# Shaping a minibinder against lysozyme g

The target is lysozyme g from Clupeocephala, possibly a single domain of it: MSTYAQEAKEDLPHINKYKDKIISAANNCNVPPSVVAGIISRETRGGRGAGFTSDGWGDNRNAFGLMQVDIRYHMPQGAWDSQTHIEQGIGILQYFLTDFKDKRPSWSAAQQLKGALAAYNMGTERMDYNNVDAHTTGGDYSADVLARAEFFKRNGY

The starting minibinder has 79 residues: DEEKAIDEFKKFIEENFDKMSVEEILKEIEDFAEKNGINIVKVFATVQQVMEKKNSEIYEKVSKKFYEEYKDEFEYKKR

The site lies mostly on target loops, which contribute Asp55, Trp57, Arg61, Phe64, the stretch from Ile71 to Ala79, and Met122 to Glu125. Target helices add residues such as Thr84, Ile92, Tyr95 and Phe96. All structures and outcomes here are computed, not measured: each complex is predicted, then scored at its interface. Each mutant is made from, and compared with, the best design so far, called the template.

## The binder's helices and tail

What happens with Gln49Ile and Glu52Asp in the binder's third helix, Tyr67Asp in its fourth, and Lys78Ile in its tail loop?

The mutant is inferior by the score, and the starting design remains the template. Neither has a reliable placement on the target, so contacts cannot explain the difference.

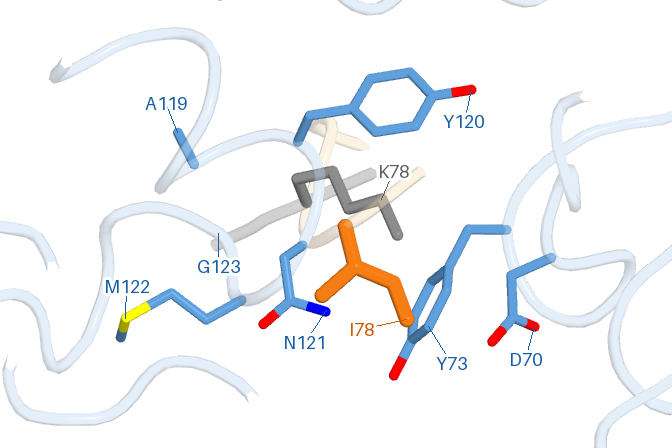
Lys78Ile near target Tyr73 and Met122, with the old binder laid onto the new pose, the old side chain gray, the new one orange and target residues blue. These views use one predicted model apiece and draw its polar contacts as dashes; only those that persist from model to model count as bonds in the text.

How does the binder fare with Glu3Gln in the first helix and Glu52Asn in the third?

The pair is predicted to be harmful and is dropped. Both replacements exchange an acid for a neutral amide, but the binder's position stays uncertain and offers no structural explanation.

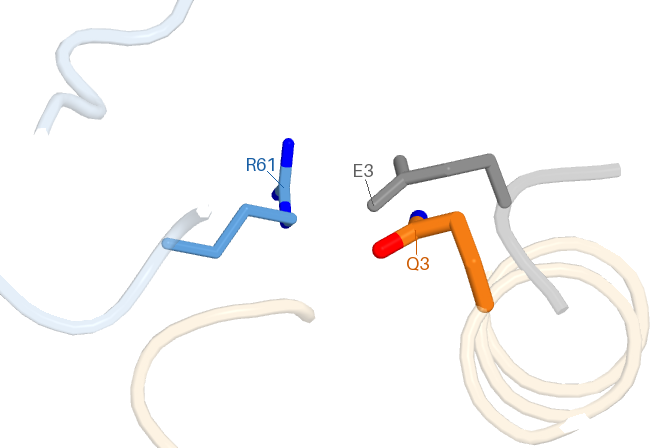
Glu3Gln, shown with target Arg61.

What do Lys42Tyr and Thr46Asn, a turn apart on the third helix, do together?

The modelled interface improves, and this mutant becomes the template. The binder now takes a definite position, with Tyr42 resting against target Trp57, Arg61 and Ile71, and Asn46 grazing target Asp55 and Trp57. An aromatic ring plausibly suits that patch better than a lysine, which would bring positive charge toward an arginine, although neither replacement is tested alone.

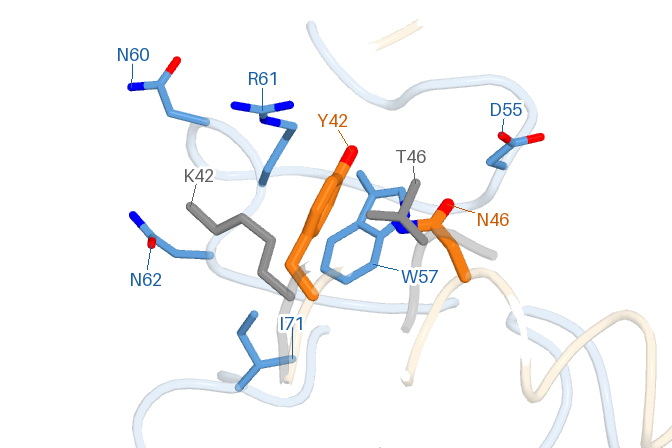
Lys42Tyr and Thr46Asn among target Asp55, Trp57, Arg61 and Ile71.

## Around target Tyr73 and Met75

What follows from Phe66Ile in the fourth helix and Lys77Arg in the tail?

The result is inferior by the score and is not kept. In the template, Phe66 lies against target Met75, while Lys77 touches target Tyr73 and shares a backbone hydrogen bond with target Gly123. The mutant cannot be placed reliably, even though one position stays hydrophobic and the other positive. Shape may matter at either.

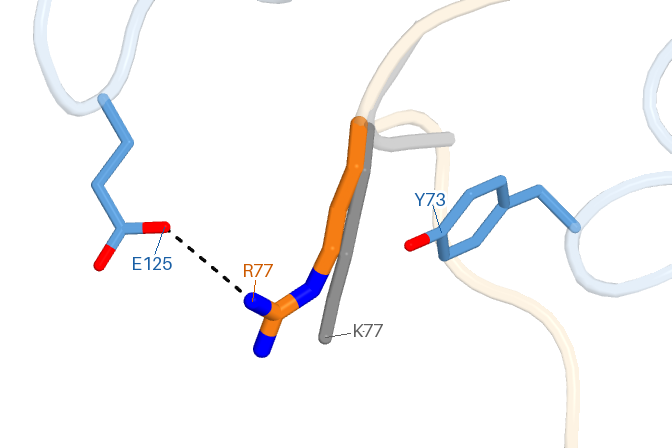
Lys77Arg beside target Tyr73 and Glu125.

What does Phe74Leu in the tail do by itself?

The modelled interface deteriorates, so the template stands. Leucine meets the same target residues as phenylalanine: Tyr73, His74 and Met75. Elsewhere, however, binder Phe44 loses touch with target Met75, and binder Lys78 with target Asn121. The smaller side chain may change how the surrounding binder sits.

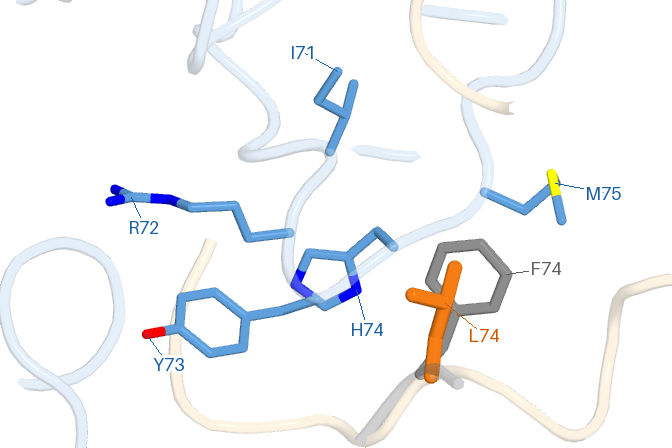
Phe74Leu with target Tyr73, His74 and Met75.

How do Asp7Pro and Lys10Gln in the first helix combine with Asn46Thr in the third and Glu75Leu in the tail?

They are predicted to be very harmful and are discarded. The template has a salt bridge from Lys10 to target Asp55, with binder Asp7 near that same acid. Its Asn46 brushes target Asp55 and Trp57, and its Glu75 brushes target Tyr73. The mutant has no dependable placement. Removing the bridging charge or putting proline in a helix could be responsible, but the causes cannot be separated.

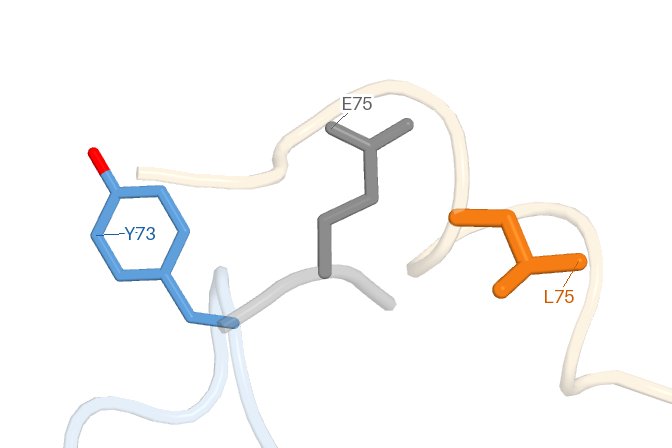
Glu75Leu near target Tyr73, with the mutant laid onto the earlier design's pose.

What if the tail takes Phe74Leu, Glu75Lys, Lys77Glu and Lys78Pro at once?

This mutant is superior by the score, and all four replacements enter the template. Binder Leu74 keeps the phenylalanine's partners. Binder Lys75 lies along target Arg72 and Tyr73 and pairs its backbone with that of Arg72, despite their like charges. Binder Pro78 meets target Tyr95, and binder Arg79 gains contact with target Tyr73 and a hydrogen bond to target Met122's backbone.

In exchange, binder position 78 gives up a salt bridge with target Asp70, while position 77 loses its bond to target Gly123 and puts an acid near target Glu125. Since Phe74Leu alone is predicted to be harmful, the gain probably depends on the other replacements reseating the tail.

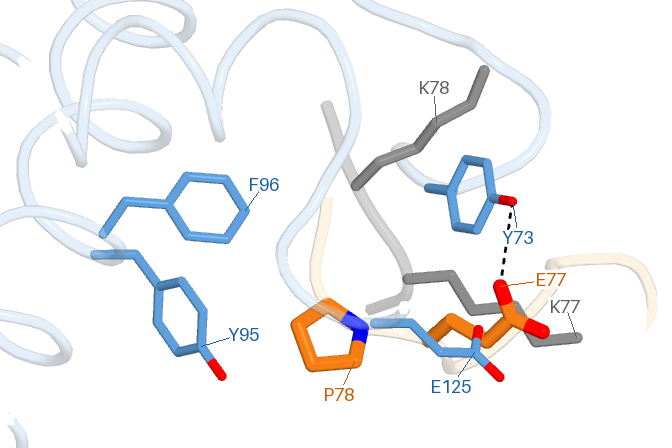
Lys78Pro and Lys77Glu with target Tyr73, Tyr95, Phe96 and Glu125, the old binder laid onto the new pose.

## Around target Trp57 and Gly78

What is the effect of Gln49Asn, which shortens a third-helix side chain by one carbon?

The modelled interface deteriorates sharply, and glutamine stays. Both amides hydrogen-bond to the backbone of target Asp55 and Trp80, but asparagine lacks glutamine's packing against target Phe64 and Ala79. Binder Glu52 now touches that alanine, and binder Arg79 loses its bond to target Met122. Making the same hydrogen bonds with a shorter reach may pull the binder out of position.

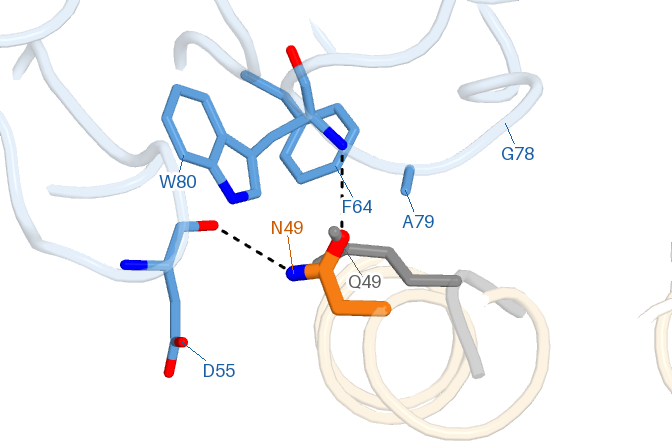
Gln49Asn among target Asp55, Phe64, Ala79 and Trp80.

How does the third helix respond to Tyr42Met and Gln48Asn?

The mutant is far inferior by the score and is set aside. In the template, Tyr42 covers target Trp57, Arg61 and Ile71, and Gln48 hydrogen-bonds to the backbone of target Gly78. With both replaced, the binder's position becomes uncertain. Flexible methionine may be a poor substitute for a flat ring, though this pair alone cannot show that.

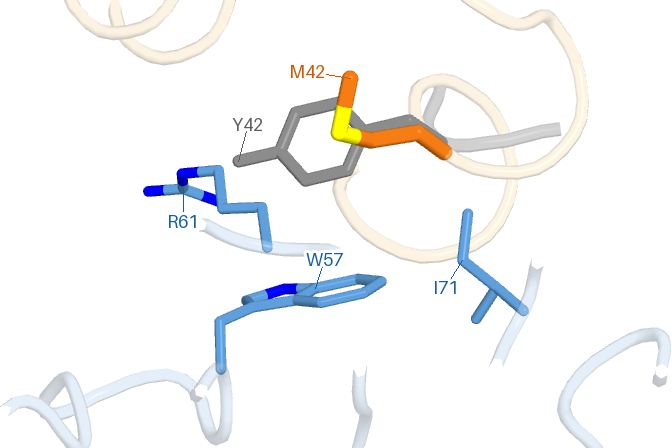
Tyr42Met beside target Trp57, Arg61 and Ile71.

What comes of two aspartates, Asn46Asp in the third helix and Lys75Asp in the tail?

They are predicted to be strongly harmful, leaving the template unchanged. Binder Asn46 had been hydrogen-bonding to target Trp57, and binder Lys75 lying along target Arg72 and Tyr73; the mutant finds no convincing position. An acid at binder position 46 might be repelled by nearby target Asp55, but either replacement could be at fault.

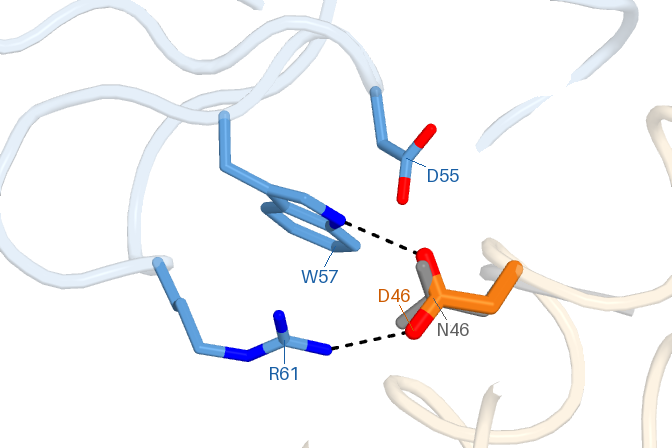
Asn46Asp with target Asp55, Trp57 and Arg61.

What about Gln49Gly in the third helix with Ser63Tyr in the fourth?

The modelled interface improves, and both are carried forward. Binder Gly49 gives up glutamine's hydrogen bonds and only skims target Ala79. Where the serine had no lasting contact, binder Tyr63 lies against target Met75 and Gln77 and hydrogen-bonds to the methionine's backbone. Binder Ala45 also reaches target Phe64, and binder Gln48 adds a bond to target Pro76's backbone. Glycine may let the helix settle closer while tyrosine spans a gap, but their contributions are not isolated.

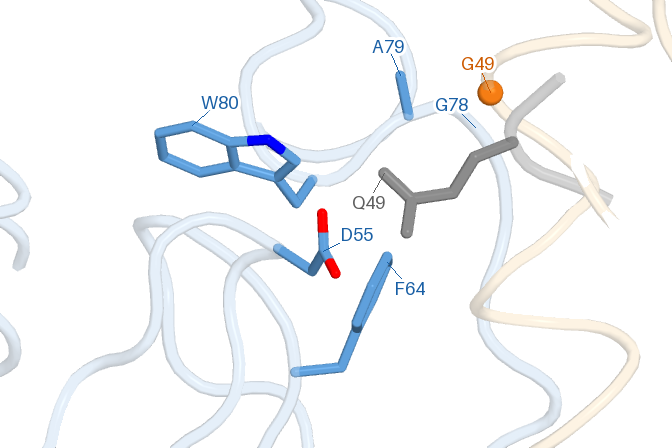
Gln49Gly among target Asp55, Phe64, Ala79 and Trp80.

What does Gln48Asn do alone on this template?

It is predicted to be helpful and is kept. Asparagine preserves the hydrogen bonds to the backbone of target Pro76 and Gly78, though it no longer leans on target Gln77, and binder Glu3 loses a salt bridge with target Arg61. These contacts do not explain the gain. The result casts suspicion on Tyr42Met in the earlier pair, although the template has changed since.

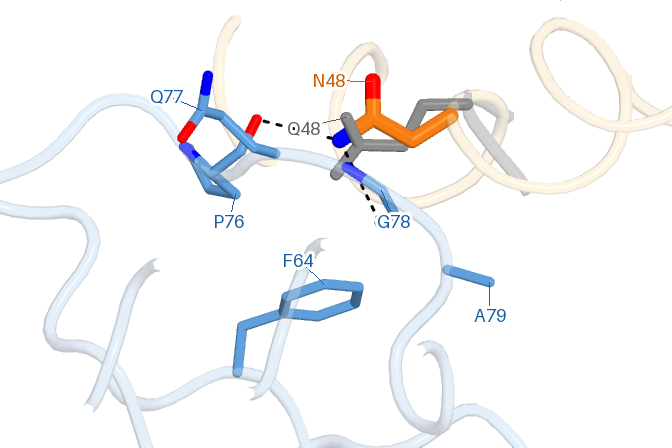
Gln48Asn beside target Pro76, Gln77 and Gly78.

## Toward the target's helices

How do Tyr63Ser in the fourth helix and Pro78Tyr in the tail fare?

The mutant is inferior by the score, and neither replacement stays. Where proline only brushes target Tyr95 and Phe96, binder Tyr78 presses against both, as well as target His74 and Ile92. Binder Ser63 hydrogen-bonds to target Gln77 but loses the tyrosine's hold on target Met75. That loss may outweigh the new tail contacts, or proline's rigidity may itself be useful.

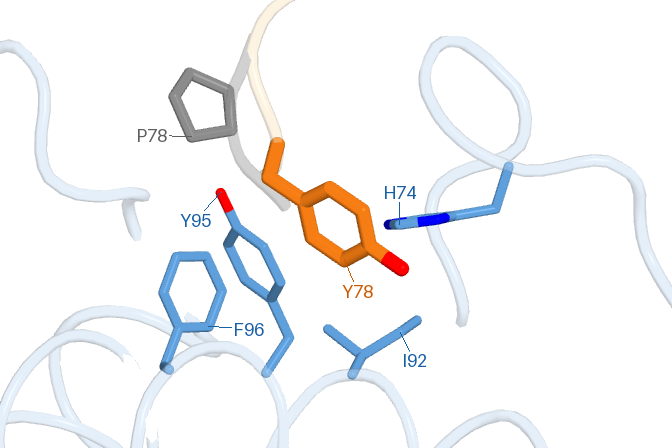
Pro78Tyr with target His74, Ile92, Tyr95 and Phe96.

What results from Glu52Gly in the third helix and Lys75Glu in the tail?

The modelled interface deteriorates greatly, and the template is retained. Binder Gly52 loses glutamate's hydrogen bond to target Thr84. Binder Glu75 keeps the backbone pairing and packing, removes the like charge beside target Arg72, and adds a hydrogen bond to target Tyr73. Glycine, which can also loosen a helix, is thus the likelier cause, though it is not tested alone.

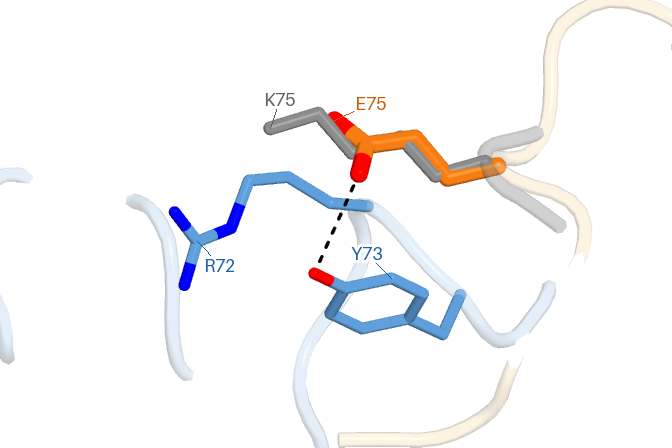
Lys75Glu beside target Arg72 and Tyr73.

## Around target Pro76

What does Phe44Asp do in the third helix?

It is predicted to be very harmful and is rejected. The phenylalanine only grazes target Pro76, and aspartate makes no lasting contact. Yet binder Val41 loses target Met75, and binder Asn48 loses its bond to target Pro76 and its packing on target Gly78. A new salt bridge from binder Lys53 to target Asp81 does not compensate. A charge beside this nonpolar patch may shift the helix.

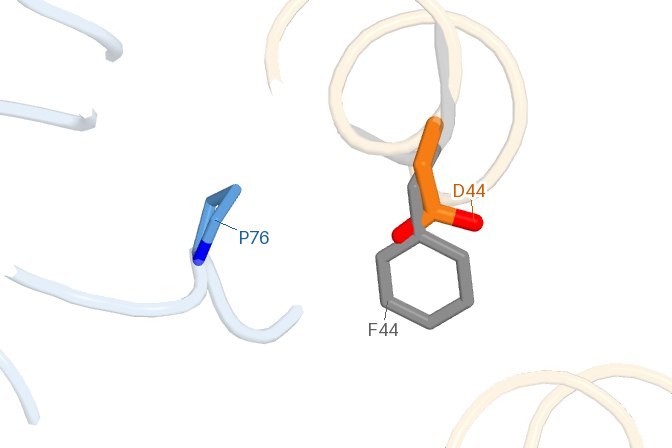
Phe44Asp near target Pro76.

What changes with Val41Ile in the third helix and Lys61Glu in the fourth?

The mutant is superior by the score and becomes the template. Like valine, binder Ile41 sits against target Ile71, Met75 and Pro76, while binder position 61 has no persistent contact before or after. The extra carbon may fill the hydrophobic patch more fully, but an indirect effect of the charge reversal is also possible.

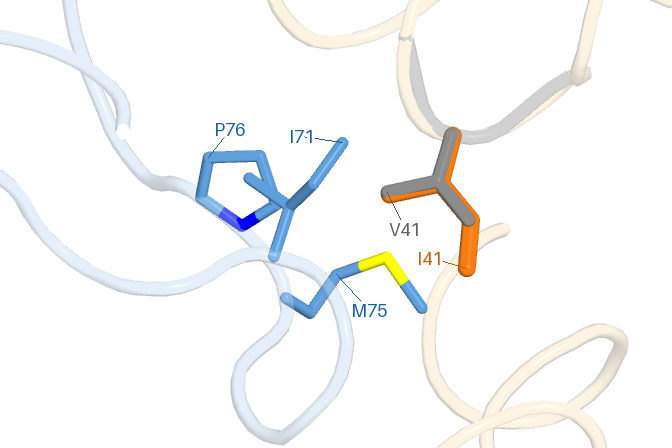
Val41Ile among target Ile71, Met75 and Pro76.

What happens with Glu2Ile in the first helix, Ala45Gly and Asn48His in the third, and Lys71Ile in the fourth?

The combination is far inferior by the score and is not adopted. In the template, Glu2 forms a salt bridge with target Arg61, and Ala45 nestles among target Trp57, Phe64 and Pro76. Binder Asn48 bonds to the target's backbone, and binder Lys71 skims target Met75. The mutant lacks a trustworthy placement, and the lost charge, the lost methyl group or histidine's bulk could each contribute.

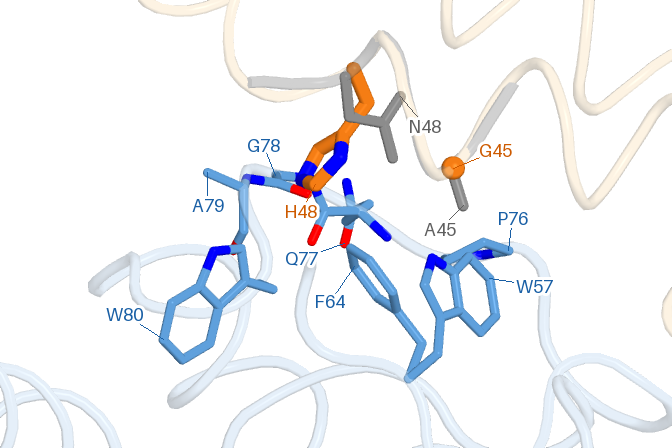
Asn48His and Ala45Gly near target Trp57, Phe64, Pro76 and Gly78, with the mutant laid onto the earlier design's pose.

## The whole interface

The best design overall is the template that gained Val41Ile and Lys61Glu: DEEKAIDEFKKFIEENFDKMSVEEILKEIEDFAEKNGINIIYVFANVNGVMEKKNSEIYEEVYKKFYEEYKDELKYEPR

It also carries Lys42Tyr, Thr46Asn, Gln48Asn, Gln49Gly, Ser63Tyr, Phe74Leu, Glu75Lys, Lys77Glu and Lys78Pro. It is far superior to the start by the score, and its interface is predicted with confidence.

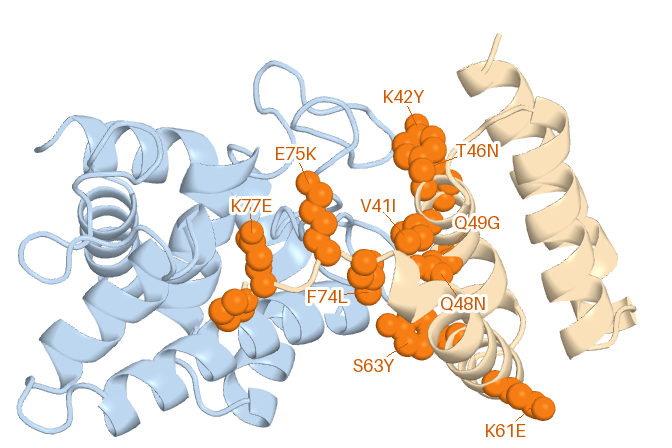
The whole final complex, with the target pale blue, the binder pale orange and side chains that differ from the start as orange spheres.

What does this target want from a binder?

The predictions favor nonpolar and aromatic cover for its loops. Binder Ile41, Phe44, Tyr63, Phe66, Tyr67 and Leu74 surround target Met75, while the binder's aromatic Tyr42, small Ala45 and neutral Asn46 meet target Trp57. They also favor hydrogen bonds to the target's exposed backbone, from a short amide at binder position 48, tyrosines at 59 and 63, and the tail's own backbone at 75. Glycine at binder position 49 is favored in company with Tyr63. At the edges, binder Glu2, Lys10 and Glu52 pair with target Arg61, Asp55 and Thr84, respectively, and binder Pro78 rests on target Tyr95.

The predictions argue most clearly against aspartate at binder position 44 and asparagine at 49. Methionine at 42, aspartate at 46, glycine at 45 or 52 and proline in the first helix are also suspect, though only from combined replacements.